Substitutions in a minibinder against a bacterial lipoyl-binding domain

A lysine sits beside a phenylalanine in a short loop between two strands of the target, a bacterial lipoyl-binding domain-containing protein. A 93-residue minibinder lays its own strands across this loop. All the structures and outcomes described here are computed, and none has been measured.

Target sequence: MTVEEIHYKRSRFSTRLLENRLYTAGHSWLEHEEDDLWRIGFTKFAVRMLGEIVELGYETSTGAKVETGQVIGWTEGFKAVTDIFSPLTGRFEGFNPAVEGQVTLLTSDPYGKGWLFKIRGRPGEDCLDVQGYVTLLDTTIDKMLGQRHE

Starting binder: PRLSPSEVKEEVKKIAEEFKDELNIKSIRFQYGPDDLGGTVIKARIEDEEGERLFVFIYFGSDDRIKLVLHYARNKEKFKELLKKILDFLKSQ

In silico complex, binder last:
Amino acid sequence: MTVEEIHYKRSRFSTRLLENRLYTAGHSWLEHEEDDLWRIGFTKFAVRMLGEIVELGYETSTGAKVETGQVIGWTEGFKAVTDIFSPLTGRFEGFNPAVEGQVTLLTSDPYGKGWLFKIRGRPGEDCLDVQGYVTLLDTTIDKMLGQRHE
Amino acid sequence: PRLSPSEVKEEVKKIAEEFKDELNIKSIRFQYGPDDLGGTVIKARIEDEEGERLFVFIYFGSDDRIKLVLHYARNKEKFKELLKKILDFLKSQ
């Protein structure tokens, strides 16, 4: 079974989205790997809102217990700084070592090589399927356009 | 009269300098960049000697009016009064 992509476009923003991933209102994606292991990264929308990501900091380590909504780090971009929240309750299984040496991967390949971390656990109840995230993007982008016209 | 983006930046710098000894501030840095909506973003990064940081992002529209202010600090309590004074100033513009 192949993973299908959808192409999302609204206003001047476009992105691919992957049908078999989960998403959060905080603009992260979750990809199931094996058993209860999940790989997490930023969506393209998150990267655009942060600008160019220039620094990360992690406030947890491999083996630590984490809860959905727990702050596990932070990210600095040119346009914003935000906390990184765990989308799952479980155990932190590590961050992407490729990103440790090259944070620009988060920007250049956010759905692939630029993944952030892995957690072994169960996604929080607030995770969205791809259609739920599309609805969130529609609402979010429409609000940004309304603010632009005022 | 309304201050230009450069003058707003200079006033934010002066405000942060007033807290330099109280908060043990090591550096006050500014970066400029384009915004996707045709204006300018000024990023202020205020760092103390222990590495605690306050960020303030000031978004100007093409008319040089402030359209949005974002801020972030992990130690919100440390920067509470400084941030309040900065935000009060920015609101006056």

Each variant changes the binder and is compared with the working design, the best one so far.

1. Binder Phe55, in the third strand, rests against target Glu76 and Val81. Does changing phenylalanine 55 to aspartate make a worse binder? Result: yes, predicted binding is far worse. No reliable binding arrangement emerges, probably because the substitution removes a packing ring and puts a negative charge beside the target's glutamate.

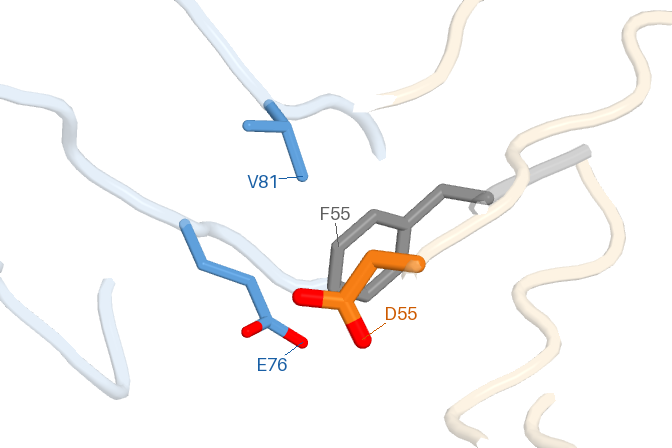
Phenylalanine 55 to aspartate, with the old side chain gray, the new one orange, and target Glu76 and Val81 blue. The close-ups each come from a single predicted structure, whose polar contacts are dashed; only those that persist from model to model count as bonds in the text.

2. Binder Asp35 grazes target Lys79, while Phe55 covers target Glu76 and Val81. Is binding worse or better with aspartate 35 to leucine and phenylalanine 55 to proline? Result: far worse, in the prediction. The binder's placement becomes uncertain. Proline may disrupt the strand, though either substitution could contribute.

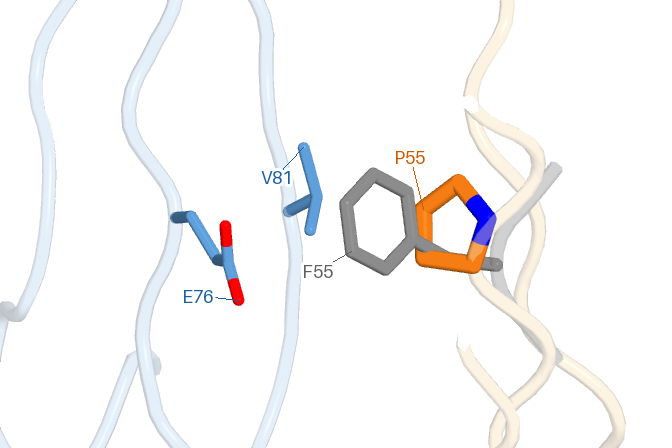
Phenylalanine 55 to proline, overlaid on the earlier complex near target Glu76 and Val81.

3. Binder Ile58 lies in the third strand without lasting target contact. Would changing isoleucine 58 to valine improve the working design? Result: no, it is predicted to be a lateral move. Valine makes no lasting contact either, which may explain the indifference. Ile58 stays.

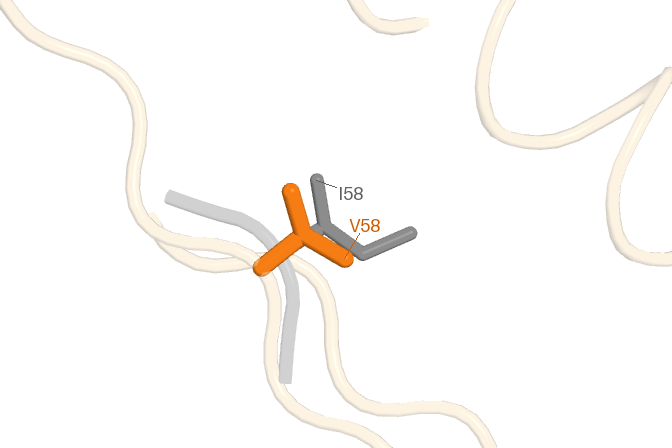
Isoleucine 58 to valine, with no target residue near enough to draw.

4. Binder Asp36 forms salt bridges from a loop to target Arg48 and Lys79, and binder Phe57 lies across target Phe78 through Val81. Do aspartate 36 to glutamate and phenylalanine 57 to tyrosine make the binder stick better? Result: no, computed binding is worse. With no dependable complex to inspect, it is unclear whether the longer acid or the added hydroxyl matters more.

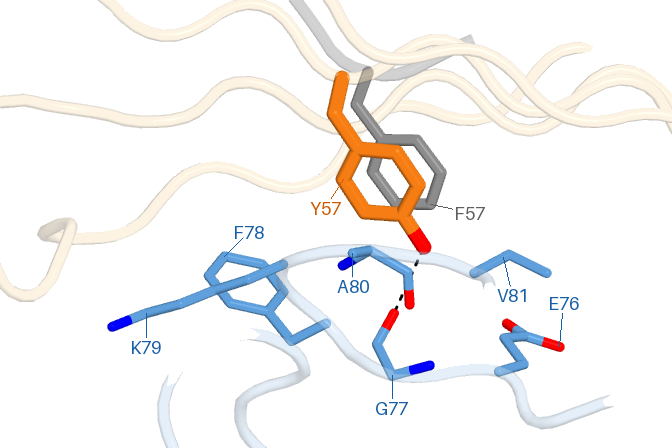
Phenylalanine 57 to tyrosine beside target Glu76 through Val81.

5. Binder Phe57 covers the target's lysine loop, while binder Tyr72, in the fourth strand, touches target Val81 through Asp83 and hydrogen-bonds to that aspartate. Is binding diminished by phenylalanine 57 to proline with tyrosine 72 to phenylalanine? Result: yes, it is predicted to fall sharply. No convincing fit appears. Lost packing, a distorted strand and the missing hydroxyl are all plausible causes.

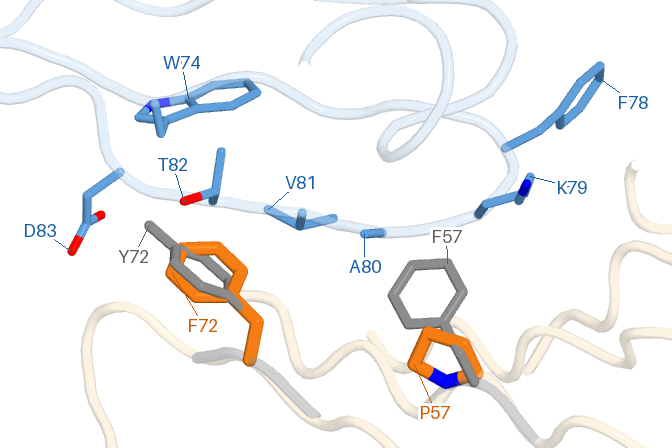
Tyrosine 72 to phenylalanine and phenylalanine 57 to proline, overlaid on the earlier complex near target Trp74 and Phe78 through Asp83.

6. Binder Tyr59, in the third strand, hydrogen-bonds to the backbone of target Lys79. Is binding preserved, improved or reduced by tyrosine 59 to phenylalanine? Result: greatly improved, as modelled. Phe59 packs against that lysine, and binder Arg53 gains contact with target Trp74. The hydroxyl may have cost more to strip of water than its hydrogen bond repaid. This variant becomes the working design.

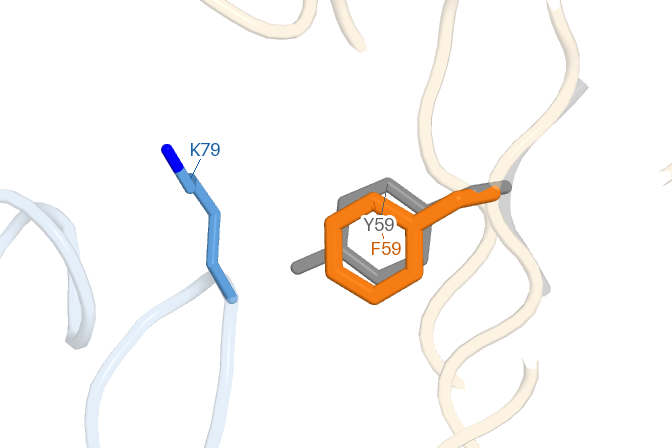
Tyrosine 59 to phenylalanine beside target Lys79.

7. Binder Gly33 brushes target Phe78. Binder Lys43, in the second strand, leans on target Glu76 and Phe78, pairs with the glutamate's charge and hydrogen-bonds to the backbone of target Gly77. Is the binder worse after glycine 33 to aspartate and lysine 43 to arginine? Result: yes, it is expected to bind far worse. Its position is unresolved. An acid may be unwelcome beside the target's ring, but this pair cannot separate the causes.

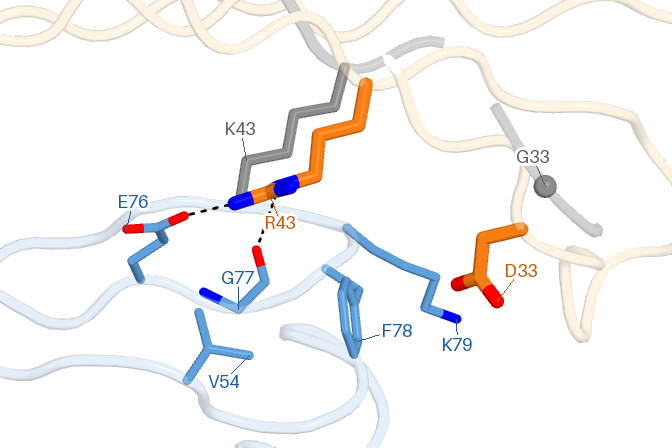
Lysine 43 to arginine and glycine 33 to aspartate near target Val54 and Glu76 through Lys79.

8. Binder Phe57 sits on the lysine loop, and binder Arg74 reaches from a loop to form a salt bridge with target Glu59. Is binding worse or better with phenylalanine 57 to tryptophan and arginine 74 to tyrosine? Result: much worse, by prediction. No trustworthy complex forms. The larger ring may crowd the target, and tyrosine cannot replace the positive charge.

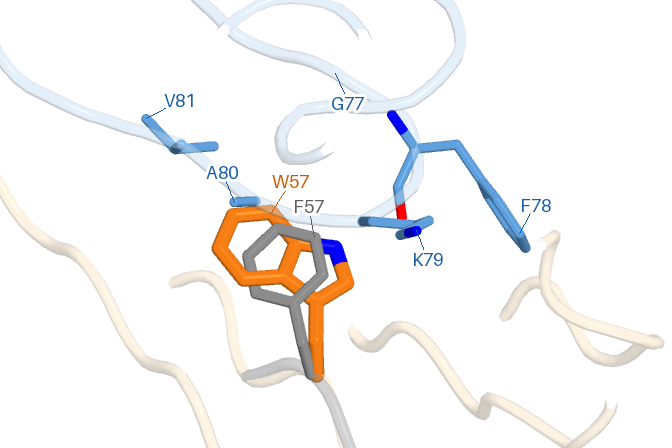
Phenylalanine 57 to tryptophan, overlaid on the earlier complex near target Gly77 through Val81.

9. Binder Gln31, in the first strand, meets target Phe78, as does binder Phe57. Would glutamine 31 to methionine with phenylalanine 57 to leucine be an improvement? Result: no, a large computed setback. The binder cannot be placed reliably. Leucine may cover the loop less well than a flat ring, although methionine could share the blame.

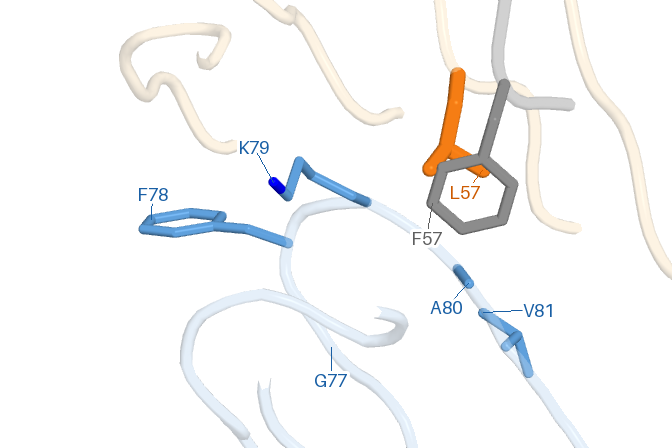
Phenylalanine 57 to leucine beside target Gly77 through Val81.

10. Binder Lys43 and Phe55 both press on target Glu76. Do lysine 43 to arginine and phenylalanine 55 to aspartate tighten the hold? Result: no, predicted binding is far weaker. The arrangement is again uncertain. Asp55 alone has a similar effect in the first variant, so it is probably explanation enough.

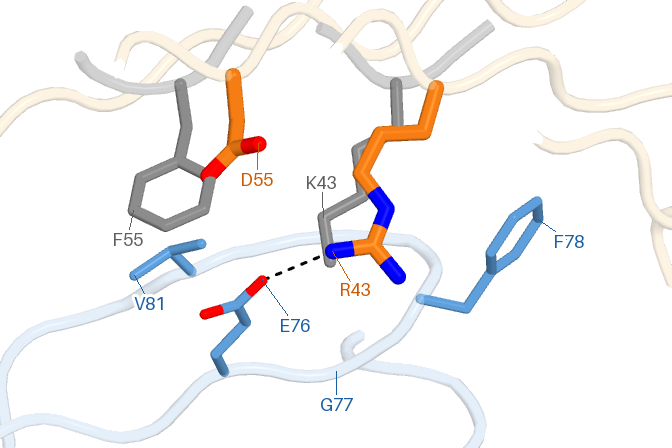
Lysine 43 to arginine and phenylalanine 55 to aspartate near target Glu76, Gly77, Phe78 and Val81.

11. Binder Leu37, in a loop, makes a backbone hydrogen bond to target Arg148, and binder Phe55 contacts target Glu76 and Val81. Is binding diminished by leucine 37 to glutamine with phenylalanine 55 to arginine? Result: yes, severely in the prediction. No clear binding mode remains. Arginine could complement the glutamate, but charge may be a poor replacement for ring packing, and glutamine's part is unknown.

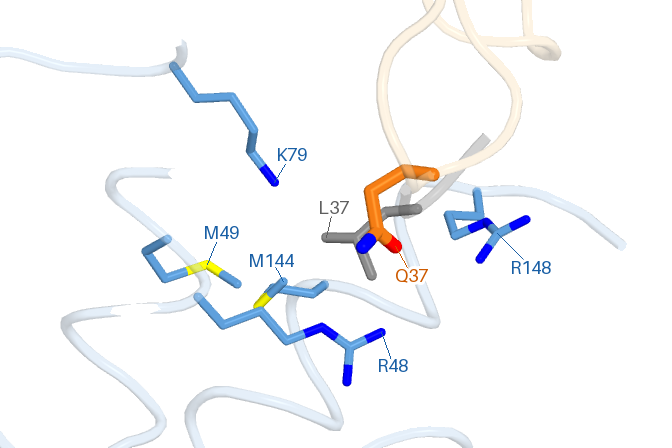
Leucine 37 to glutamine, overlaid on the earlier complex near target Arg48, Met49, Lys79, Met144 and Arg148.

12. Binder Gly33 only skims target Phe78, while binder Lys43 engages target Glu76 through Phe78. Is binding preserved, improved or reduced by glycine 33 to tyrosine with lysine 43 to arginine? Result: roughly preserved, as computed. Tyr33 packs against target Glu52, Phe78 and Lys79, and Arg43 keeps the lysine's contacts. Binder Val41 and Arg53 lose their packing on target Phe78 and Trp74 respectively, perhaps offsetting the gain. Arginine's acceptance here points toward Asp33 as the trouble in the seventh variant. Neither substitution is kept.

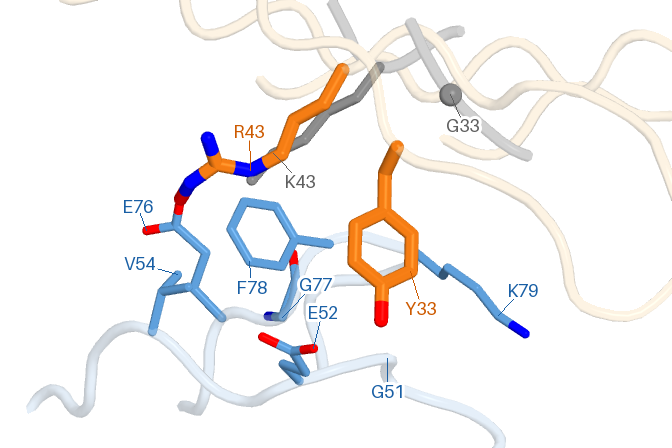
Lysine 43 to arginine and glycine 33 to tyrosine near target Glu52 and Glu76 through Lys79.

13. Binder Tyr32, in the first strand, lightly touches target Phe78, and binder Arg74 pairs with target Glu59. Is the binder worse after tyrosine 32 to methionine and arginine 74 to lysine? Result: no, it is predicted to bind better. Met32 remains marginal, Lys74 keeps the salt bridge, and binder Arg53 stops packing on target Trp74. These contacts do not explain the gain. Both substitutions join the working design.

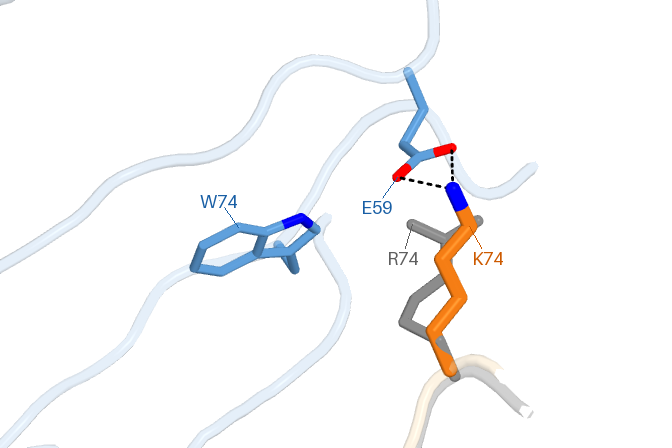
Arginine 74 to lysine near target Glu59 and Trp74.

14. Binder Phe55 rests on target Glu76 and Val81, while binder Leu70, in the fourth strand, grazes target Lys79 and Ala80. Is binding worse or better with phenylalanine 55 to tyrosine and leucine 70 to lysine? Result: better, as modelled. Tyr55 retains the packing and adds a hydrogen bond to the glutamate, while Lys70 just brushes target Met49, Lys79 and Ala80. The new bond is a plausible reason, but neither substitution is tested alone. Both are carried forward.

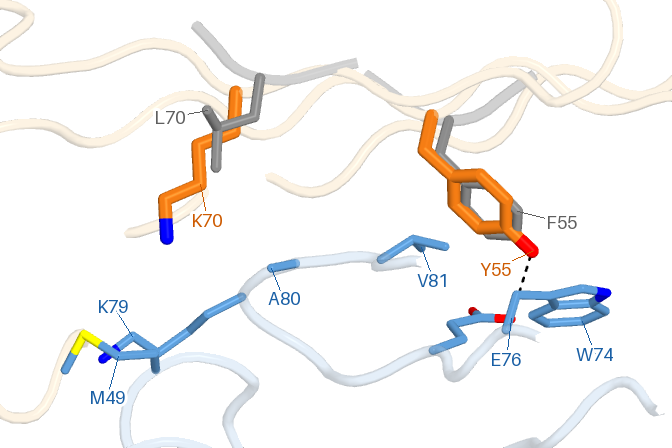
Phenylalanine 55 to tyrosine and leucine 70 to lysine near target Met49, Glu76 and Lys79 through Val81.

15. Binder Leu37 now skims target Arg48, Lys79, Met144 and Arg148, and binder Phe57 spans target Phe78 through Val81. Would leucine 37 to phenylalanine with phenylalanine 57 to leucine improve the working design? Result: no, a predicted setback. Phe37 packs against target Met49 and Met144, and binder Lys70 hydrogen-bonds to the backbone of target Lys79. However, Leu57 reaches only target Lys79 and Ala80, and binder Lys43 loses its packing on target Glu76. The central losses seem to outweigh the gains.

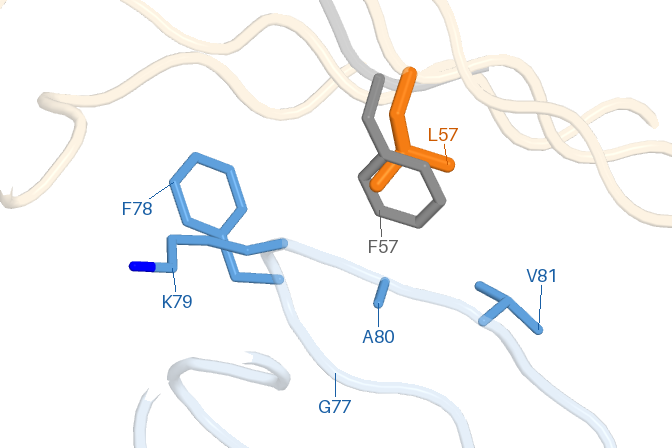
Phenylalanine 57 to leucine against target Gly77 through Val81.

16. Binder Asp36 bridges target Arg48 and Lys79, and binder Val41, in the second strand, touches target Phe78. Do aspartate 36 to proline and valine 41 to aspartate help the binder stick? Result: no, computed binding is far worse. Pro36 has no lasting contact, and Asp41 lies against the target's ring. Binder Arg45 gains a salt bridge to target Glu55, apparently too little to offset the lost bridges and a charge on a nonpolar surface.

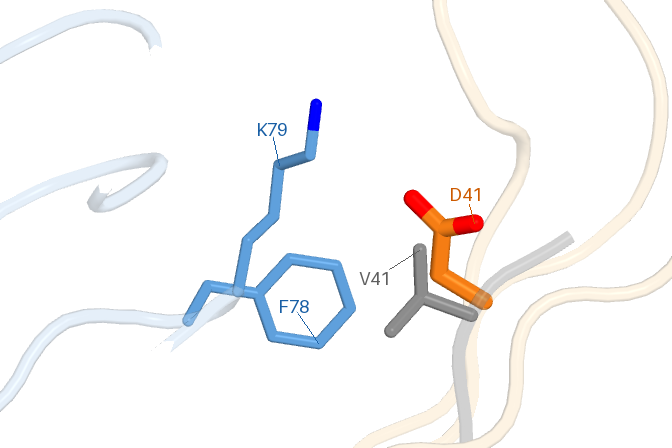
Valine 41 to aspartate near target Phe78 and Lys79.

17. Binder Asp36 pairs with target Arg48 and Lys79, while binder Lys70 makes only glancing contacts. Is binding diminished by aspartate 36 to tyrosine with lysine 70 to alanine? Result: yes, a steep drop is predicted. Tyr36 packs against target Arg48 and Met49 and hydrogen-bonds to the backbone of target Arg12 and Phe13, while Ala70 holds no steady contact. The missing salt bridges are the likelier cause, though alanine may contribute.

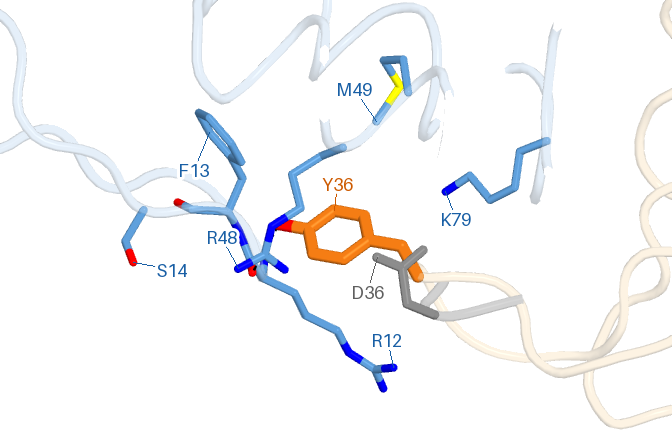
Aspartate 36 to tyrosine near target Arg12, Phe13, Arg48, Met49 and Lys79.

The best design is the fourteenth variant, predicted to bind far better than the start. It carries Met32, Tyr55, Phe59, Lys70 and Lys74, and its interface is modelled with confidence.

Final binder: PRLSPSEVKEEVKKIAEEFKDELNIKSIRFQMGPDDLGGTVIKARIEDEEGERLYVFIFFGSDDRIKLVKHYAKNKEKFKELLKKILDFLKSQ

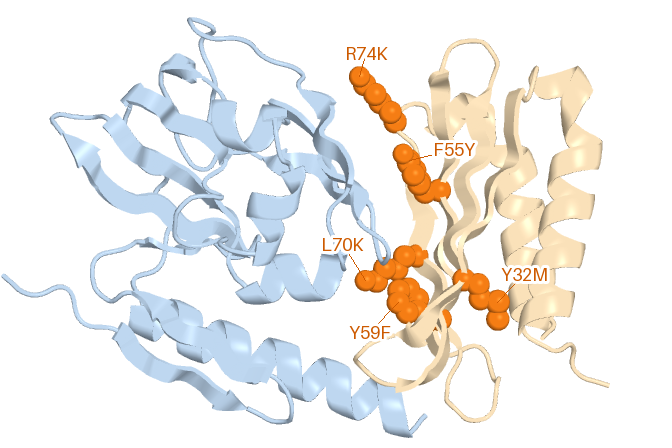
The final complex, with the target pale blue, the binder pale orange and the changed side chains as orange spheres.

The predictions favor a row of aromatic rings along the binder's third strand: phenylalanine or tyrosine at 55 against target Glu76 and Val81, phenylalanine at 57 across the lysine loop, and phenylalanine rather than tyrosine at 59 against target Lys79. Binder Tyr72 extends this surface to target Asp83, while binder Gln31 and Val41 meet target Phe78.

Around the rings, they favor complementary charges: aspartate at binder position 36 for target Arg48 and Lys79, and positive side chains at binder positions 43, 53 and 74 for target Glu76, Glu55 and Glu59. They argue against charge at binder position 55, proline in the third strand, replacing Phe57 or Asp36, and placing acids beside target Phe78, although most of these warnings rest on paired substitutions.